Q: The target is a peptidoglycan lytic exotransglycosylase from Gammaproteobacteria, possibly a single domain of it, and the binder is a 90-residue minibinder.

Target: MPENARIREQKQKYLRNKSYLHDVTLRAEPYMYWIAGQVKKRNMPMELVLLPIVESAFNPYATSGANAAGIWQIIPSTGRNYGLKQTHNYDARRDVVASTTAALNMMQRLNKCSTETGC

Starting binder: MLSKSEKRREKKMAKIKKLIKKLINNSGGESPEVVAILARVYSKLFHYFRTAGSEDEQEKVDMRMELVIAFLEELNKEAKENKEEEEENN

Predicted complex (target, then binder):
């Protein structure tokens, strides 16, 4: 019954892909809950949680060729402007809590500037 | 001539676009801020899709696409449930 074997094979492939996605989500889940709470507290759109997914897949160690770092892919100058300490052995851009605070502060200020003329 | 893996990622990009359009419809509007966020998400993924050359880069793009799809599906589910609750209460 080759159709049954093909159906079984596709089902197993789907379940493996679902399990892989589940594993990555579980790694990111504590960050996502806390970040979602921060977004909600600030009255910002929940869709903002998509940004660290697309920027870094929630990997705090992600570094781009342009030296953007962390889950939010913050460049060094922006990080310093928003209080992210960067020393020889410590980079707050990789600190999930500190970088999320900085990223949301930055996006909140940019949105305020877009709706107001005083920036 | 796209490879099998490129065709698969292209289908995922199309699915993401459809999920974004559906989310905007289910949330009952076009908040300019939300639309801008979703456009930025799509634009970044499209850039990674077009520029990933190594096998490692391609896998990272694929994983990001899957996570974006999963989260967009969750957001769409929540938006649909909220819309149905509003209709029941009216």
């Amino acid at each position: 019954m080759p159709e049954n074997a093909r159906i079984r094979e596709q089902k197993q492939k789907y379940l493996r892909n679902k399990s892989y996605l589940h594993d990555v989500t579980l790694r990111a889940e504590p960050y996502m809950y806390w970040i979602a709470g921060q977004v909600k507290k600030r009255n910002m759109p929940m869709e903002l949680v998509l940004l660290p997914i697309v920027e870094s897949a929630f990997n705090p160690y992600a570094t781009s060729g342009a030296n953007a770092a962390g889950i939010w892919q913050i460049i060094p100058s922006t990080g310093r402007n928003y209080g992210l300490k960067q020393t020889h052995n410590y980079d707050a851009r990789r600190d999930v809590v500190a970088s999320t605070t900085a990223a949301l502060n930055m996006m909140q200020r940019l949105n305020k500037c877009s709706t107001e003329t005083g920036c | 001539m796209l490879s099998k893996s490129e065709k698969r990622r292209e289908k995922k990009m199309a699915k993401i676009k459809k999920l974004i359009k559906k989310l905007i419809n289910n949330s009952g509007g076009e908040s300019p801020e939300v639309v801008a966020i979703l456009a930025r998400v799509y634009s970044k993924l499209f850039h990674y899709f077009r520029t990933a050359g190594s096998e490692d880069e391609q896998e990272k793009v694929d994983m990001r696409m899957e996570l974006v799809i999963a989260f967009l599906e969750e957001l769409n589910k929540e938006a649909k449930e909220n819309k149905e609750e509003e209709e029941e209460n009216n």

How does the binder sit?

A: Mainly on its second and third helices. Helix 2 runs along the target from P45 to E55, where binder R40 and K44 form salt bridges. Helix 3 covers a largely hydrophobic surface that includes target Y20, V24, M32, L50 and I53. All structures and outcomes here are computed, and none has been checked by experiment. Each variant is compared with the parent, the best design so far.

Q: What do the binder mutations L23G, R64G, E66S and L67M do?

A: They bring a large predicted loss, leaving no reliable pose. In the parent, L23 rests on target E47, L67 on target V24 and I53, and R64 hydrogen-bonds to the backbone of target V54. Two new glycines strip away side chains and may loosen the helices.

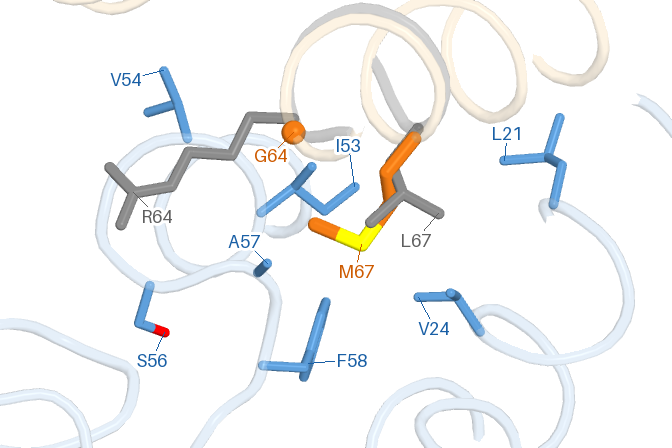
L67M and R64G near target V24, I53 and V54, overlaid on the parent's pose, with old side chains gray, new ones orange and target residues blue. Throughout, dashed lines are the polar contacts of just the one model drawn; a bond that most other predictions lack is treated as absent in the text.

Q: And I37Y with E59D?

A: The pair is disfavored by the calculation. Tyrosine keeps isoleucine's contacts with target P45 and L48 but loses E47, perhaps because the ring fits less well. Position 59 only grazes the target in either form.

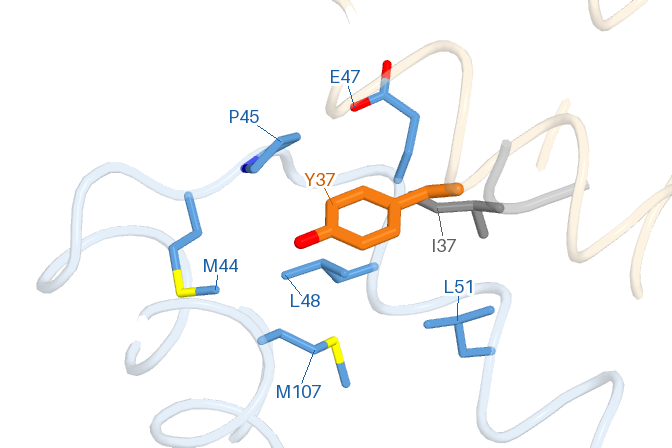
I37Y beside target P45, E47 and L48.

Q: What about R64N and A70V?

A: They are expected to hurt. Asparagine hydrogen-bonds to target Y20 and packs on I53, giving up arginine's contacts with target V54 and S56. Position 70 stays off the interface, so the exchange at 64 is the likelier cause.

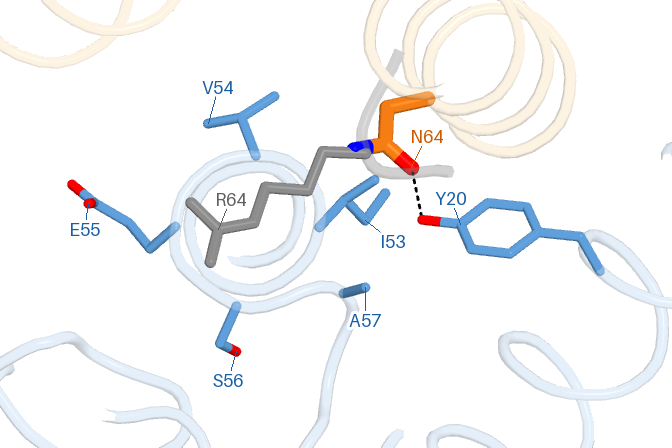
R64N among target Y20, I53 and V54.

Q: How do L23Y, E33P, R40K and E59S fare?

A: They give a predicted loss. Y23 adds a hydrogen bond to target E47, but P33 leaves target P45, and S59 remains marginal. K40 stays positive yet loses the salt bridge to target E55, possibly for lack of arginine's reach.

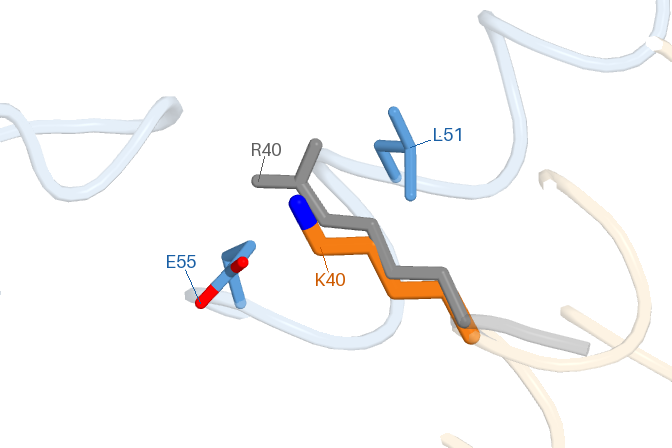
R40K beside target L51 and E55.

Q: What happens with E33D, V34I, R40K and L75Q?

A: The set is predicted to destabilize the complex. I34 preserves valine's contacts, but D33 only brushes the target and K40 again lacks the salt bridge. Polar Q75 hardly reaches target M46, which leucine packed against along with E47.

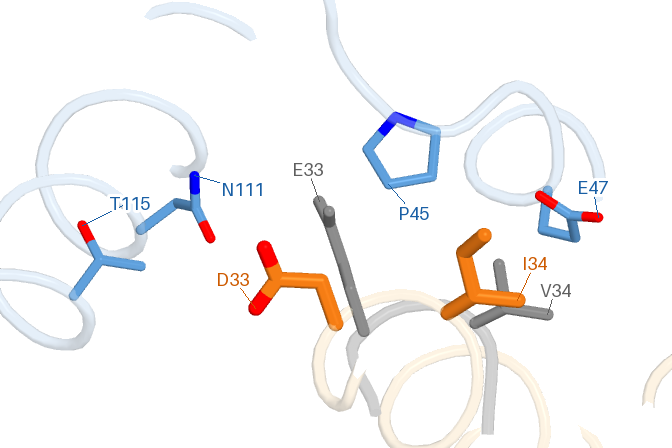
V34I and E33D near target P45, E47 and N111.

Q: And E33S with V68E?

A: The calculation strongly disfavors them and finds no dependable pose. In the parent, E33 lies on target P45 and V68 on target I53. A charge against that hydrophobic isoleucine would plausibly be costly, since it must shed water without a partner.

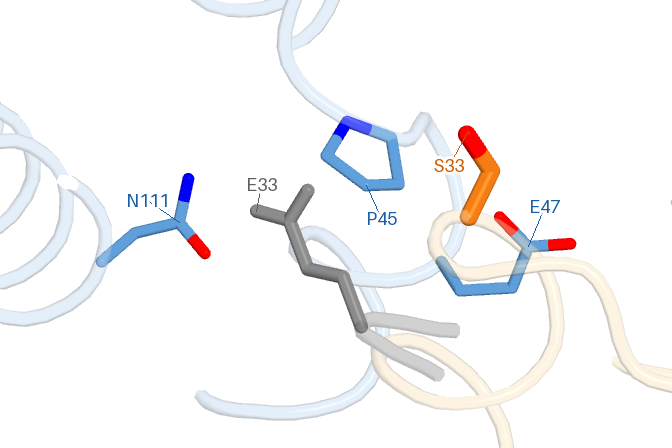
E33S near target P45, E47 and N111, overlaid on the parent's pose.

Q: What about E33D with V68K?

A: This is a large predicted loss, also without a settled pose. E33D appeared earlier in a variant that still docked, so suspicion falls on the lysine. Position 68 seems to need a nonpolar side chain against target I53.

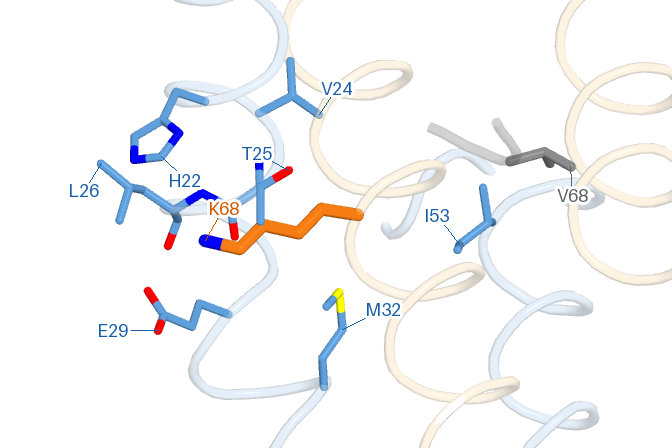
V68K near target V24, M32 and I53, overlaid on the parent's pose.

Q: How about L38M, R40M, E59R and A70L?

A: Together they are predicted to be harmful. M38 adds target L50, R59 packs on target Y20, and L70 finds no steady partner. Neutral M40 cannot pair with target E55, which may outweigh the extra packing.

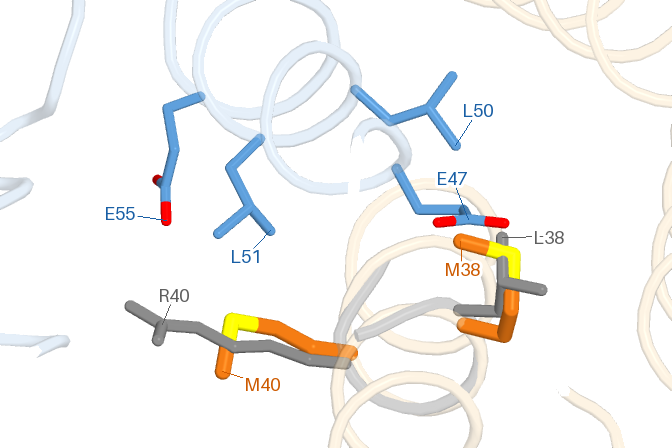
L38M and R40M near target E47, L50, L51 and E55.

Q: What do R64M and L67I do?

A: They are predicted to be harmless, with no real gain, so the parent stays. I67 keeps leucine's contacts with target V24 and I53. M64 merely skims the target, so arginine's backbone hydrogen bond appears dispensable, at least in this combination.

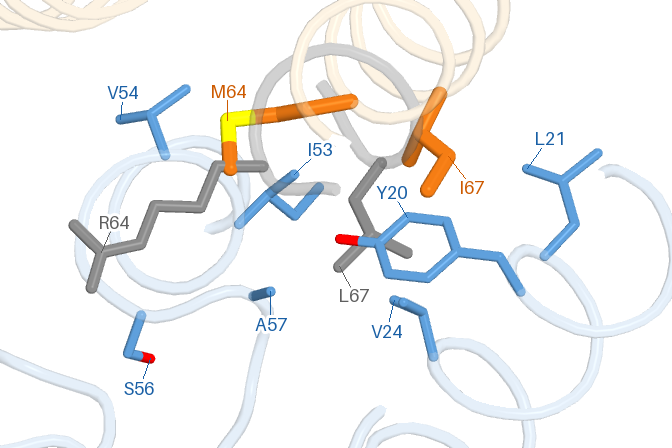
R64M and L67I near target V24, I53 and V54.

Q: And L38F with R64E?

A: They are expected to hurt badly, and no trustworthy pose emerges. Phenylalanine may crowd the spot where L38 meets target E47. Glutamate cannot donate arginine's hydrogen bond, and it brings negative charge near the backbone carbonyl of target V54. Either could be responsible.

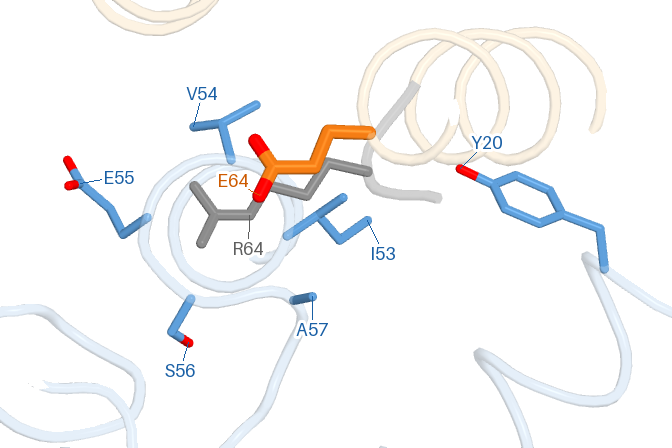
R64E near target I53, V54 and E55.

Q: What comes of E59V, E66K, A70D and L75A?

A: A predicted loss. K66 packs on target L21, while V59 and D70 make no lasting contact. Alanine at 75 no longer reaches target M46 or E47, and nearby binder L72 loses target L50, suggesting that this end of helix 3 loosens.

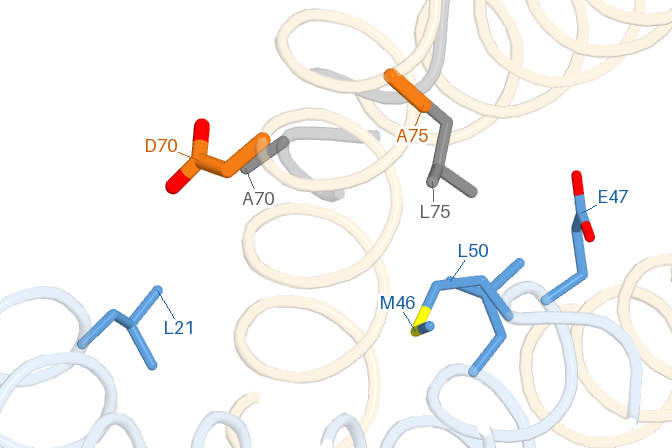
L75A and A70D near target L21, M46 and E47.

Q: How do R64F and L72M fare?

A: They are predicted to destabilize the complex greatly. M72 keeps target L50. F64 packs on target I53, V54 and A57 without the hydrogen bond, while binder M63 loses target V24 and binder V68 loses I53. Those losses also accompanied the harmless R64M variant, so the contacts don't explain the severity.

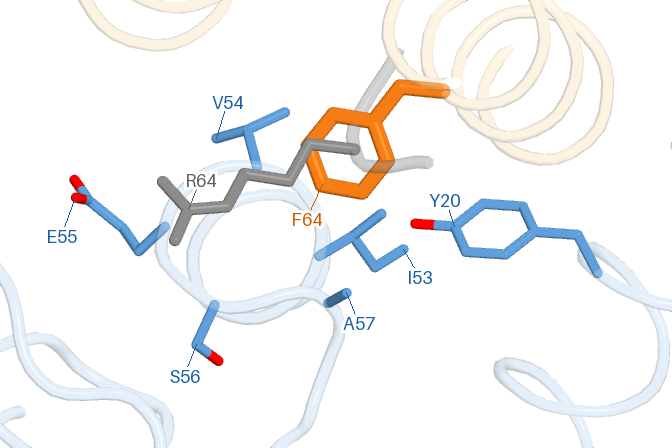
R64F beside target I53, V54 and A57.

Q: What about E33F with K60F?

A: The pair is favored by the calculation and becomes the parent. Where E33 packed only on target P45, phenylalanine also reaches L48, M107 and N111, a mostly nonpolar patch suited to a ring. F60 just grazes target L21, so F33 is the likelier contributor, though it isn't isolated.

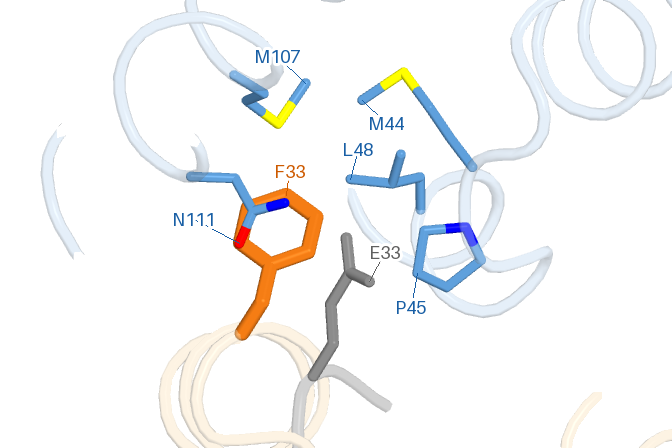
E33F among target P45, L48, M107 and N111.

Q: And N26L, D56E, L67M and F71I?

A: They bring a predicted gain, and all four join the parent. Flexible M67 keeps target I53 and adds F58. The smaller I71 retains target M32 and L50 but releases V49, and binder R64 now hydrogen-bonds to the backbone of target I53. Helix 3 may seat better, while positions 26 and 56 stay off the interface.

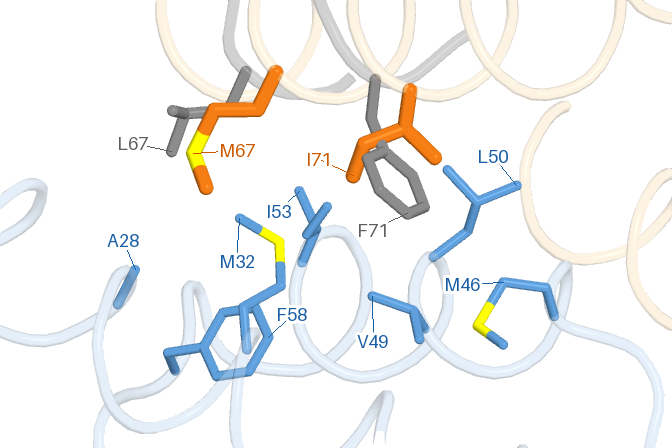
F71I and L67M near target M32, L50, I53 and F58.

Q: What do I37R and E56V do?

A: They are predicted to be very harmful. I37 packs on target E47, L48 and L51, whereas arginine keeps only L48 and forms no salt bridge with E47. A charge probably suits these leucines poorly. V56 only brushes target N17.

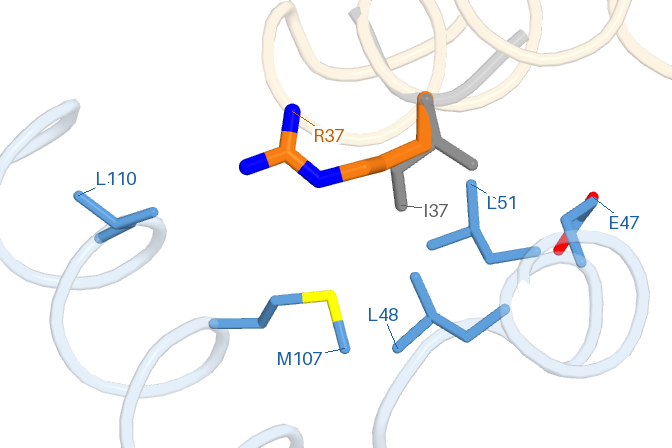
I37R beside target E47, L48 and L51.

Q: How about R40M, L45I, Y48F and L75V?

A: The predicted loss is large, with no reliable pose. M40 cannot bridge to target E55, and binder F48 lacks the hydroxyl that the parent's Y48 can offer to the backbone of target V54. The branched replacements may also disturb packing on target V54 and M46.

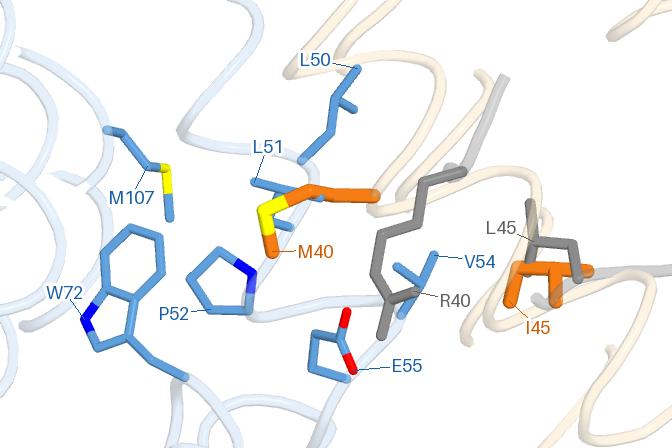
R40M and L45I near target L51, V54 and E55, overlaid on the parent's pose.

Q: And I16M with I20K?

A: Both together are strongly disfavored by the calculation. Neither helix 1 position steadily touches the target, before or after, yet binder Y48 loses packing on target V54 and binder R64 lets go of I53. The isoleucines may support the binder's own fold, which lysine could upset.

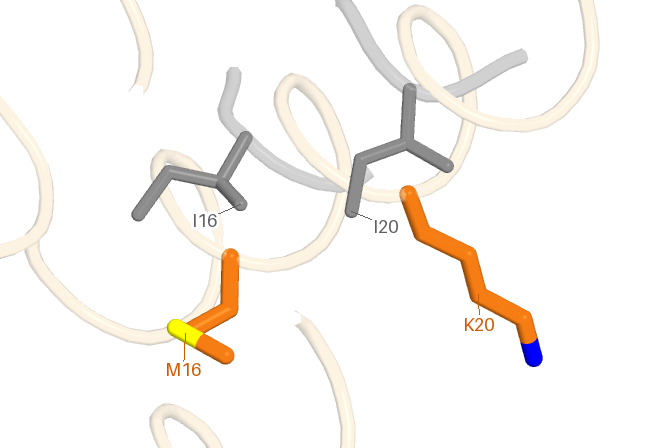
I16M and I20K, with the parent overlaid on the new pose and no target residue close enough to draw.

Q: What happens with L45I and L75H?

A: They are expected to hurt considerably. Binder I45 scarcely reaches target V54, on which leucine packed, and H75 keeps target M46 but loses E47. Leucine's shape seems to matter at one or both sites.

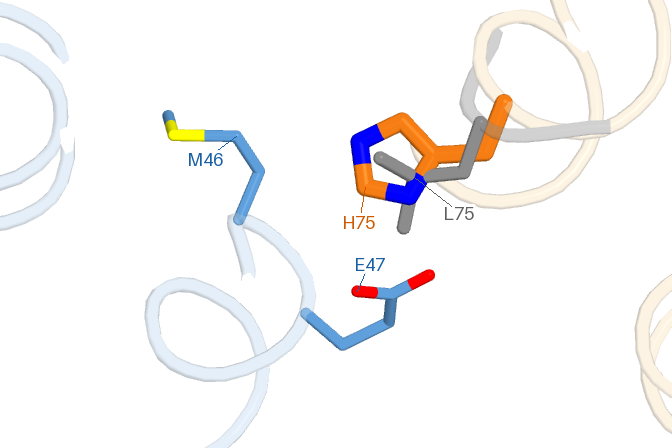
L75H beside target M46 and E47.

Q: What about F33Y, Y48F, I71L and L75G?

A: They give a large predicted loss and no credible pose. Y33 adds a hydroxyl at the target's P45 and M107 patch, while binder F48 removes one beside target V54. L71 reshapes the side chain facing target M32, and G75 has none to offer target M46. The blame can't be divided.

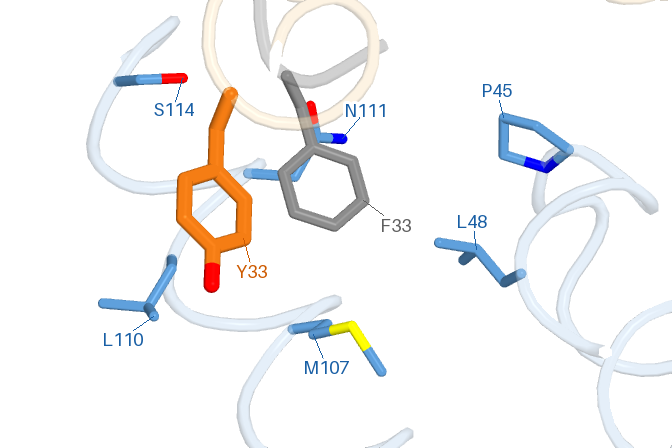
F33Y near target P45, L48, M107 and N111.

Q: Which design comes out best overall?

A: The one carrying N26L, E33F, D56E, K60F, L67M and F71I. It is favored over the start, and its interface is predicted with confidence.

Final binder: MLSKSEKRREKKMAKIKKLIKKLINLSGGESPFVVAILARVYSKLFHYFRTAGSEEEQEFVDMRMEMVIAILEELNKEAKENKEEEEENN

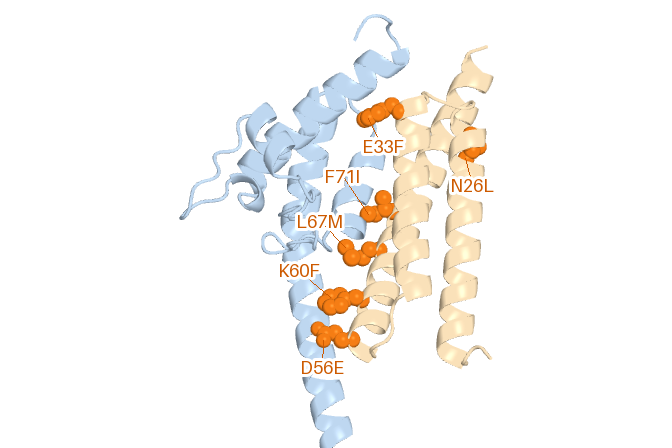
The final complex, with the target pale blue, the binder pale orange and side chains that differ from the start as orange spheres.

Q: What does this target want from a binder?

A: The predictions favor a broad hydrophobic face with a few polar anchors, though mutations came in groups, so individual preferences are inferred. On helix 2, they favor phenylalanine at 33 for the target's P45, L48 and M107 patch, isoleucine at 37 beside it, and leucine at 45 against target V54. Binder R40 and K44 pair with target E55, and binder Y48 hydrogen-bonds to the target backbone.

On helix 3, they favor M67, V68 and I71 over target I53, L50 and M32, with leucine at 75 on target M46. Arginine suits position 64, though methionine was tolerated alongside L67I.

They argue against charges at binder positions 37 and 68, against replacing R40 or L75, and against disturbing the helix 1 isoleucines, even though those lie away from the target.